An antibody Fv against a bacterial nucleotidyltransferase domain-containing protein

The starting design is an antibody Fv that sits on a mostly helical patch of a bacterial nucleotidyltransferase domain-containing protein. All structures and outcomes here are predictions from a model, and none has been checked by experiment.

Target: MVHRIVERFGPEKIILFGSHARGDAGPDSDVDLLVVMPVTGSKRDKMVEIGVALHDIPLPKDIIVTTPEDFEWRKEIVGTIERSAVQEGKVLYARTEYGAIHAPRSRVRAHSPSAA

Starting design: VH: EVKLHQSGAELVNPGASVKISCKAPGYDLTTIGIEWVKQRPGHGLEWIGEIWPGLGIINYNEKFKDKATFTADTSSNTAYMQLSSLTSDDSAVYYCAKKPFTYWGQGTTVTVSS VL: DIELTQSPSSMYASLGERVTITCKASQDIDDDVNWFQQKPGKSPKTLIYHADNLADGVPSRFSGSGSGQDYSLIISSLEFEDMGIYYCLQIDTRPYTFGGGTKLELK

A model of the two together, with the target as the first chain:
């Protein structure tokens, strides 16, 4: 699932949140993913596009899309999914090229930035 | 206390440009986004766009993409909006705000003379 | 663009009265609604963010409610300092859009 999202959509970060991230998931619990990526149009349309790309995967899942700029302010707001993801989530993917874009050809740890 | 302080009122000629400043003494401009808003009587409030200096991200409202240009100088902790090719329709009060509109600047009145 | 329709456009109310102002969005905006107050000649002041969170320093007589397309600002007991114009604002979908405002005048 994560690999397909990365290959097809090129996100900056994917965060597992909700009951699976807390470790209290039941047998019917959704896999809740927050996908942080640039979007030039509707975030909801992008969520649908990702959902269609994953339709053949038999897991119950809930895919939420946010942008890098919306992630930065929403993570501070009580009641947002971005805040829940920062407080209790697990980073499943972070773009390793993020450090390469900002730095010379030195190696950068993919999940070390304080983005969350 | 004043967390966002805008430059003073402007009286400008048609066809000219104006640059409005938004100094952010209450914030660190490298860690926040700044929103820009136009307010005119009879036209309400309109979102012009946003700038995230620390992220290198700018989003314009399509309606204003050929009118407004956002810049920022993080060393002086100041965001800027330039309005170009001014007409009487550009006469308004312009606000900056800390994203997501949690604090508003005092406003800058722009008057385009005839 | 998401249209926000505020009701009423203006109203008179007495001190101590409960005041309700509504904001209807043209589509679901997922609680991404702010409410702000503007007094004549002054800059806006945010009252409520994310539908129902009270902003710092705002009196507890202000509250927000709603979901989906329908949101409300409530003043439980009107005070003299509450006169002004109230706006809703959606920050769900760019471009961000504002309601037309509700002018609140003392009876």
């Amino acid at each position: 699932m994560v690999h397909r999202i990365v290959e097809r959509f090129g996100p900056e970060k994917i965060i597992l949140f909700g009951s699976h991230a807390r470790g209290d998931a039941g047998p019917d619990s959704d896999v809740d993913l927050l996908v942080v990526m640039p979007v030039t149009g509707s975030k909801r349309d992008k969520m649908v596009e990702i959902g269609v790309a994953l339709h053949d995967i038999p897991l119950p899942k809930d895919i939420i899309v946010t942008t890098p700029e919306d992630f930065e302010w929403r993570k501070e707001i009580v009641g947002t999914i971005e805040r829940s993801a920062v407080q209790e989530g697990k980073v499943l993917y972070a773009r390793t090229e993020y450090g390469a874009i900002h730095a010379p050809r030195s190696r950068v740890r993919a999940h070390s930035p304080s983005a969350a | 206390e004043v967390k966002l302080h805008q430059s003073g009122a402007e009286l400008v000629n048609p066809g000219a440009s104006v640059k409005i400043s938004c100094k952010a003494p209450g914030y660190d401009l490298t860690t926040i986004g700044i929103e820009w808003v136009k307010q005119r009587p009879g036209h309400g409030l309109e979102w012009i766009g946003e700038i995230w200096p620390g992220l290198g991200i700018i989003n314009y409202n399509e309606k204003f993409k050929d009118k407004a240009t956002f810049t920022a100088d993080t060393s002086s902790n100041t965001a800027y909006m330039q309005l170009s090719s001014l007409t009487s329709d550009d006469s308004a009060v312009y606000y900056c705000a800390k994203k997501p509109f949690t604090y508003w600047g005092q406003g800058t009145t722009v008057t385009v003379s005839s | 663009d998401i249209e926000l329709t505020q009701s009423p456009s203006s109203m008179y109310a007495s001190l101590g009265e409960r005041v309700t102002i509504t904001c209807k969005a043209s589509q679901d905006i997922d609680d991404d609604v702010n409410w702000f107050q503007q007094k004549p000649g002054k800059s806006p002041k945010t009252l409520i963010y994310h539908a129902d969170n009270l902003a710092d320093g705002v009196p507890s007589r202000f509250s927000g409610s709603g979901s989906g397309q329908d949101y409300s600002l409530i003043i439980s007991s009107l005070e003299f300092e509450d006169m002004g114009i109230y706006y809703c604002l959606q920050i769900d979908t760019r471009p961000y859009t504002f309601g037309g405002g509700t002018k609140l005048e003392l009876k």

Numbering runs sequentially along each chain rather than by an antibody scheme. Binder residues are marked VH or VL, and unmarked residues belong to the target.

CDR-H2 covers Glu69: VH Trp52, Leu55 and Ile57 lie against it, and VH Asn59 forms a hydrogen bond with it. Trp73 is surrounded by VH Trp52, Lys99 and Pro100 and by VL Ile91. Salt bridges join VL Asp32 to Arg74, VL Asp92 to Arg44 and VL Arg94 to Asp70, while VL Tyr49 and His50 rest on the loop carrying Ile77. Each mutant is made from the running best, initially this design, and compared with it.

VL R94K leaves the predicted likelihood of binding about the same. In CDR-L3, the arginine pairs with Asp70, whereas the lysine pairs with neighboring Glu69. With two acidic partners within reach, either positive side chain seems to serve. The starting design remains the running best.

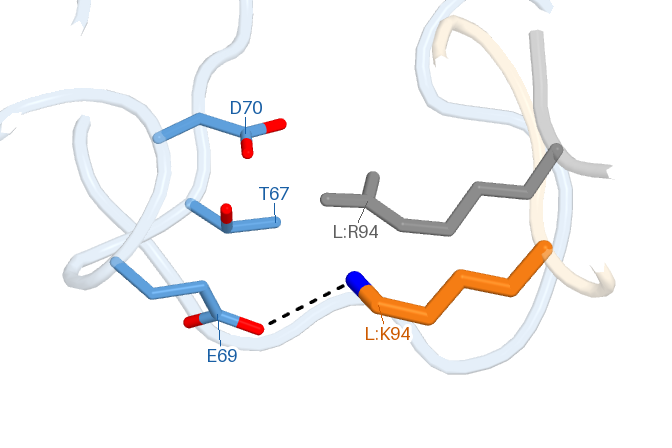
VL R94K near Thr67, Glu69 and Asp70, with the old side chain in gray, the new one in orange and target residues in blue. Throughout, dashed lines are the polar contacts of just the one model drawn; the discussion ignores those that don't recur across predictions.

VL H50L is more likely to bind, by the model, and becomes the running best. The CDR-L2 histidine lies against Ile77 and Gly79. The leucine keeps Ile77 and reaches Trp73 in place of Gly79, and VL Arg94 also comes against Glu69. A nonpolar side chain probably fits between an indole ring and an isoleucine better than a polar imidazole does.

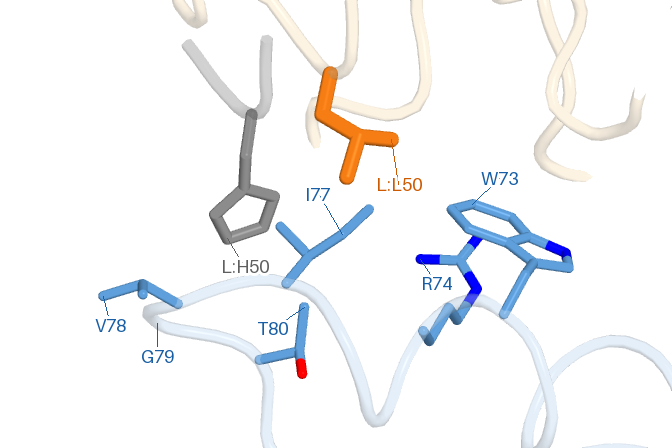
VL H50L beside Trp73, Ile77 and Gly79.

With VH T31K/VL T93E, the model rates binding more likely, and both mutations are carried forward. VH position 31, in CDR-H1, has no consistent contact with the target as either residue. In CDR-L3, VL Thr93 only grazes Gly41, Ser42 and Arg44, while the glutamate lies against Ser42, hydrogen-bonds to it and forms a salt bridge with Arg44. The backbone of VL Ile91 also gains a hydrogen bond to Arg74. The glutamate offers the more visible explanation, but this pair cannot show which mutation is responsible.

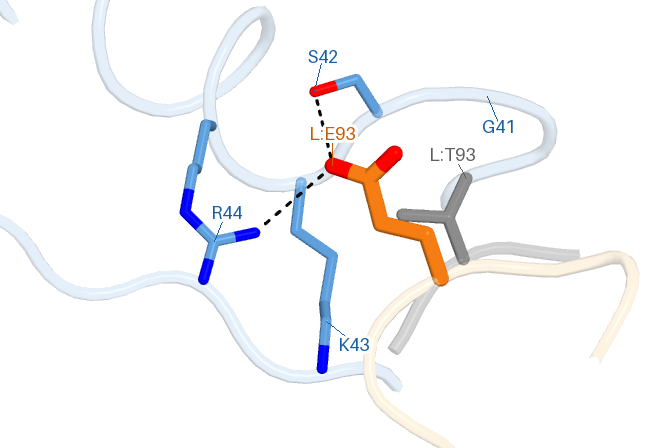
VL T93E with Gly41, Ser42, Lys43 and Arg44.

VH L55E makes binding far less likely in the model and is dropped. The CDR-H2 leucine rests against Glu69 and Glu72. The glutamate keeps only the Glu72 contact and brings its own negative charge close to that residue. Repulsion, along with the loss of nonpolar cover, is a plausible cause.

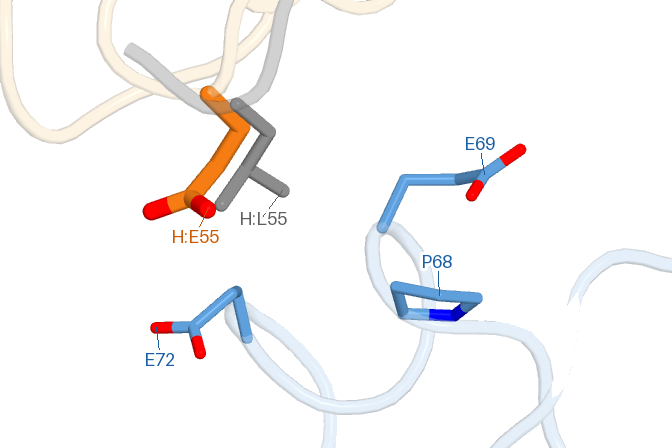
VH L55E facing Pro68, Glu69 and Glu72.

VH W52S is about as likely to bind as the running best, by the model, and is not kept. The tryptophan spans Glu69, Glu72 and Trp73 from CDR-H2, whereas the serine merely brushes Glu69. The contacts do not explain why so much surface can go at no evident cost.

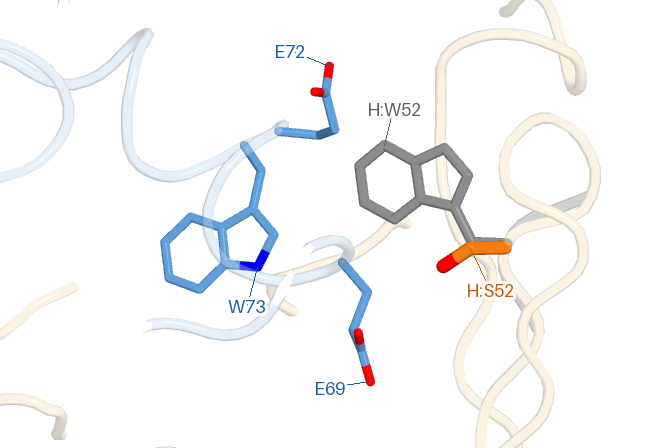
VH W52S alongside Glu69, Glu72 and Trp73.

VL L50H, a return to the original residue, lowers the modelled likelihood of binding. The histidine gives up Trp73 and lies along Ile77, Gly79 and Thr80, and the VL Ile91 backbone loses its hydrogen bond to Arg74. The same preference has now appeared in both directions, which supports the idea that nonpolar contact with Trp73 helps here. The leucine stays.

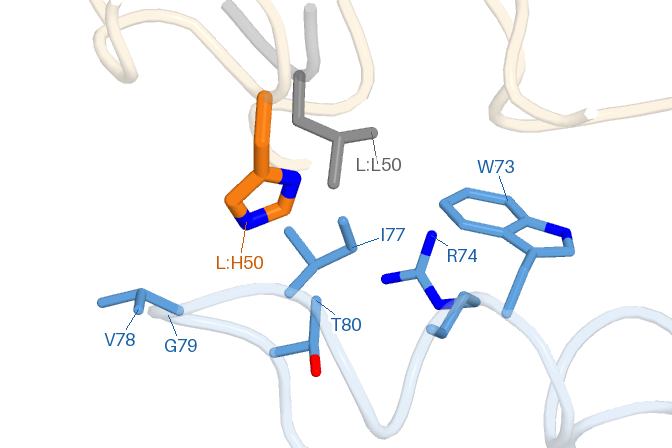
VL L50H with Trp73, Ile77, Gly79 and Thr80.

VL D32Y is far less likely to bind, by the model, and is discarded. The CDR-L1 aspartate forms a salt bridge with Arg74. The tyrosine lies against Trp73 and Arg74 and hydrogen-bonds to the arginine, but carries no charge. Added surface and a neutral hydrogen bond apparently cannot replace the charge pair.

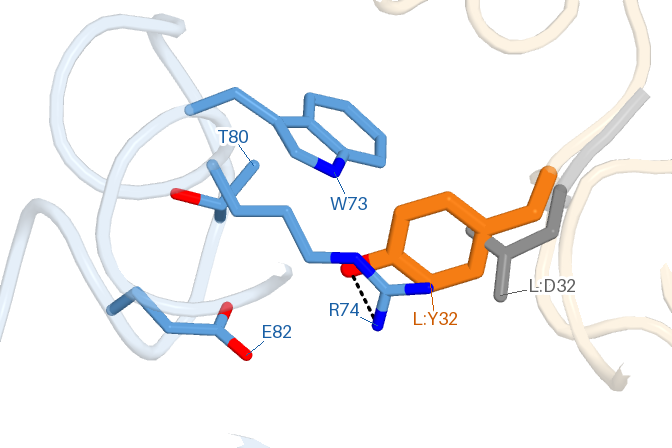
VL D32Y next to Trp73 and Arg74.

For VL Y96R, the model finds binding about as likely as before, so the running best stands. The CDR-L3 tyrosine hardly reaches Asp70, while the arginine forms a salt bridge with it. However, VH Glu50 now lies close to Asp70 as well, and that repulsion may cancel the gain. A second positive partner may also add little to an aspartate already served by VL Arg94.

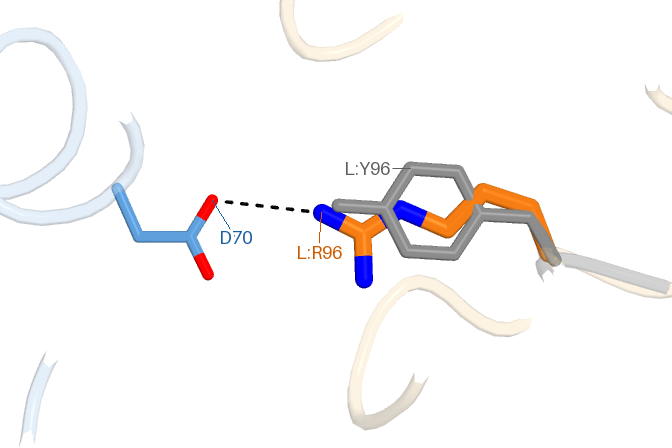
VL Y96R and Asp70.

VH W52D/VL D32A makes predicted binding far less likely, and neither mutation is kept. The model cannot place this mutant on the target with confidence, so there are no new contacts to read. One mutation puts an acid where the tryptophan met Glu69, Glu72 and Trp73, and the other removes the charged partner of Arg74. Either could be harmful, and their effects cannot be separated.

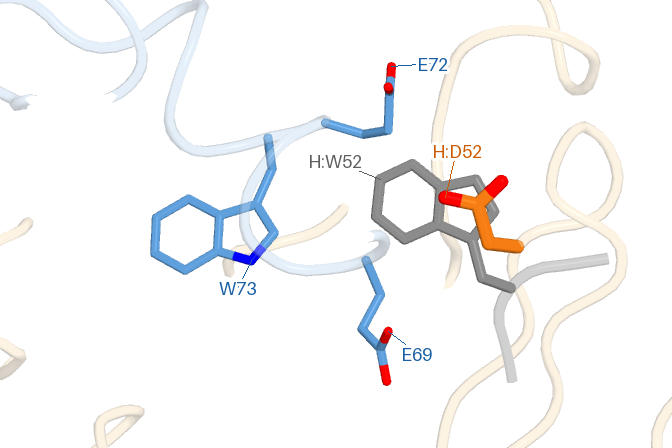
VH W52D with Glu69, Glu72 and Trp73.

VH I57D/VL I29D is less likely to bind, by the model, and is set aside. In CDR-H2, VH Asp57 still touches Glu69, as the isoleucine did, but now sets like charges side by side. VL position 29, in CDR-L1, only skims Arg44 before and after. VH Leu55 gains contact with Pro68 and VL Glu93 with Gly41, but the latter loses its bonds to Ser42 and Arg44, and the VL Ile91 hydrogen bond to Arg74 disappears. Repulsion at Glu69 and a disturbed light chain could both contribute.

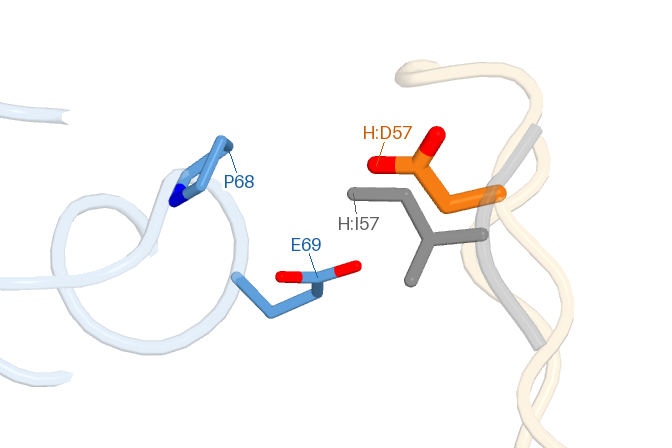
VH I57D near Pro68 and Glu69.

Binding is far less likely in the model with VH L55R/K99R, so the running best is unchanged. VH Arg55 leaves Glu69 and Glu72 for a salt bridge with Glu12, contact with Pro68 and Tyr98, and a hydrogen bond to Tyr98. In CDR-H3, where VH Lys99 now only grazes Trp73, the arginine lies against the ring and pairs with Asp70. The VL Ile91 hydrogen bond to Arg74 is lost. The new contacts look favorable and do not explain so large a drop, nor can it be assigned to one mutation. Still, both mutants that put a charge at VH position 55 fare badly.

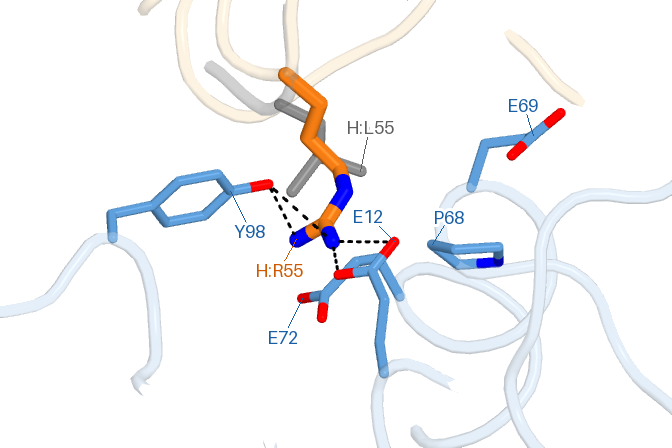
VH L55R among Glu12, Pro68, Glu69, Glu72 and Tyr98.

VL E93Q makes no clear difference to the predicted likelihood of binding, and the glutamate is retained. The glutamine rests on Gly41 and Ser42 without the hydrogen bond to Ser42 or the salt bridge to Arg44. VL Arg94 trades its Asp70 salt bridge for a hydrogen bond to the Val39 backbone, and VL Ile91 loses its bond to Arg74. These polar contacts seem dispensable or replaceable, which argues against crediting the earlier gain to the charge of VL Glu93.

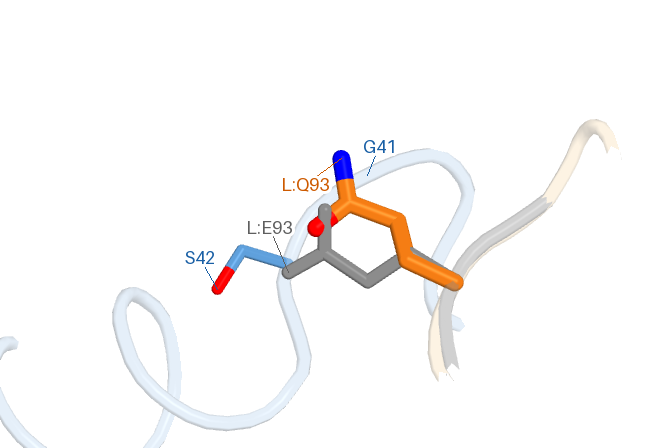
VL E93Q beside Gly41 and Ser42, with the old binder superimposed on the new pose.

With VL Y49I, the model's likelihood of binding stays about level, and the mutation is not adopted. The framework tyrosine lies against Ile77, whereas the shorter isoleucine makes no lasting contact with the target. This outlying contact probably contributes little.

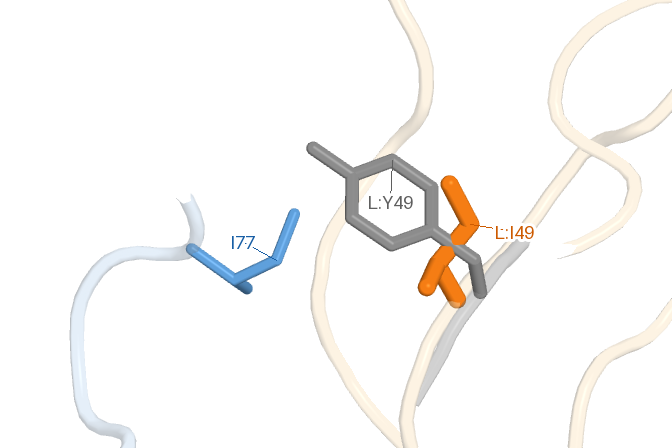
VL Y49I and Ile77.

VH K99M is more likely to bind, by the model, and becomes the running best. The methionine settles against Trp73, which the lysine only brushed. The gain comes even though VH Leu55 loses contact with Glu72 and VL Glu93 loses its bonds to Ser42 and Arg44. A flexible, uncharged side chain can cover the indole without the cost of burying a charge. Arginine also reached the ring, in a double mutant that fared badly, so the nonpolar character may matter as well as the contact.

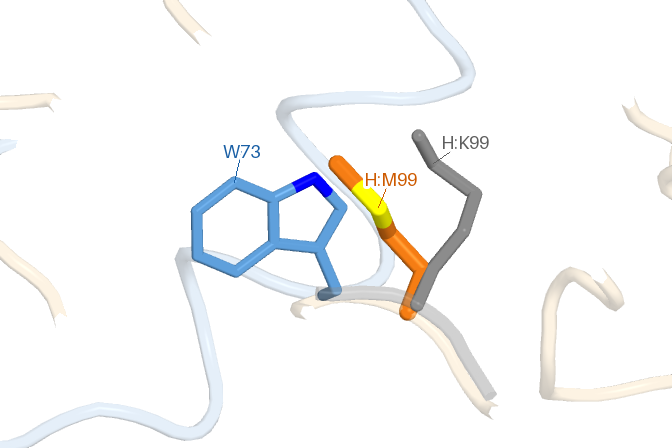
VH K99M next to Trp73.

VH P100G reduces the likelihood of binding in the model and is not carried forward. The CDR-H3 proline sits against Trp73, which the glycine scarcely reaches. Elsewhere, VH Leu55 regains Glu72, VL Glu93 regains its hydrogen bond to Ser42, and the VL Asp92 backbone bonds to Lys43. These apparently do not make up for the lost cover on Trp73, and glycine may also leave the loop too flexible.

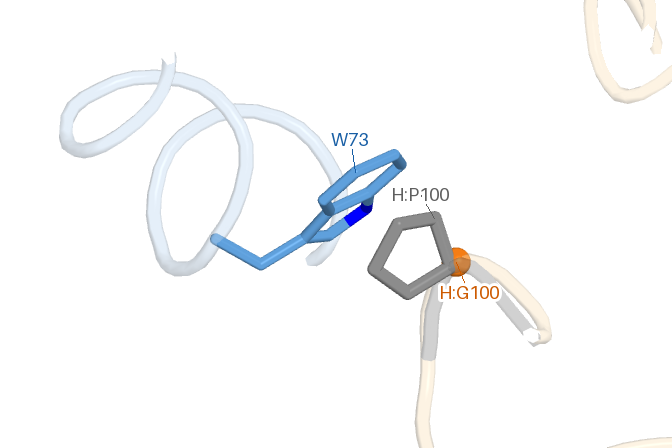
VH P100G beside Trp73.

The best design overall carries VH T31K/K99M and VL H50L/T93E. By the model it is far more likely to bind than the starting design, and its interface is predicted with confidence.

Final design: VH: EVKLHQSGAELVNPGASVKISCKAPGYDLTKIGIEWVKQRPGHGLEWIGEIWPGLGIINYNEKFKDKATFTADTSSNTAYMQLSSLTSDDSAVYYCAKMPFTYWGQGTTVTVSS VL: DIELTQSPSSMYASLGERVTITCKASQDIDDDVNWFQQKPGKSPKTLIYLADNLADGVPSRFSGSGSGQDYSLIISSLEFEDMGIYYCLQIDERPYTFGGGTKLELK

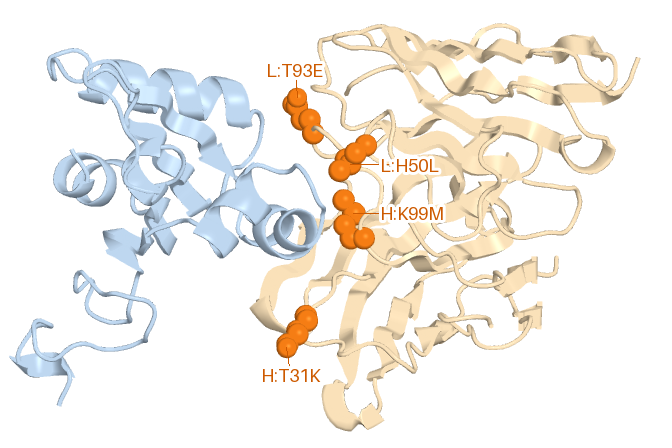
The whole final complex, with the target in pale blue, the binder in pale orange and the side chains that differ from the start as orange spheres.

The predictions favor nonpolar cover around Trp73: leucine at VL 50, methionine at VH 99 and proline at VH 100, with VL Ile91 alongside. They also favor keeping VL Asp32 as the partner of Arg74, since both mutants that replace it fare far worse, although only the tyrosine is tried alone. Over Glu69 and Glu72, they favor leaving VH Leu55 and Ile57 uncharged, though the evidence for VH Ile57 comes from a double mutant. The hydrogen bond from VH Asn59 to Glu69 and the salt bridge from VL Asp92 to Arg44 are present in both the starting and final designs, but neither position is probed.

There is more latitude at VH 52, which accepts serine, and at VL 49, 93, 94 and 96, each of which tolerates the alternative tried against its final residue. Extra salt bridges do not reliably improve predicted binding. The changes to avoid, by the model, are acids facing Glu69 and Glu72, a charge at VH 55, loss of the acid opposite Arg74, and histidine at VL 50 or glycine at VH 100, both of which give up cover on Trp73.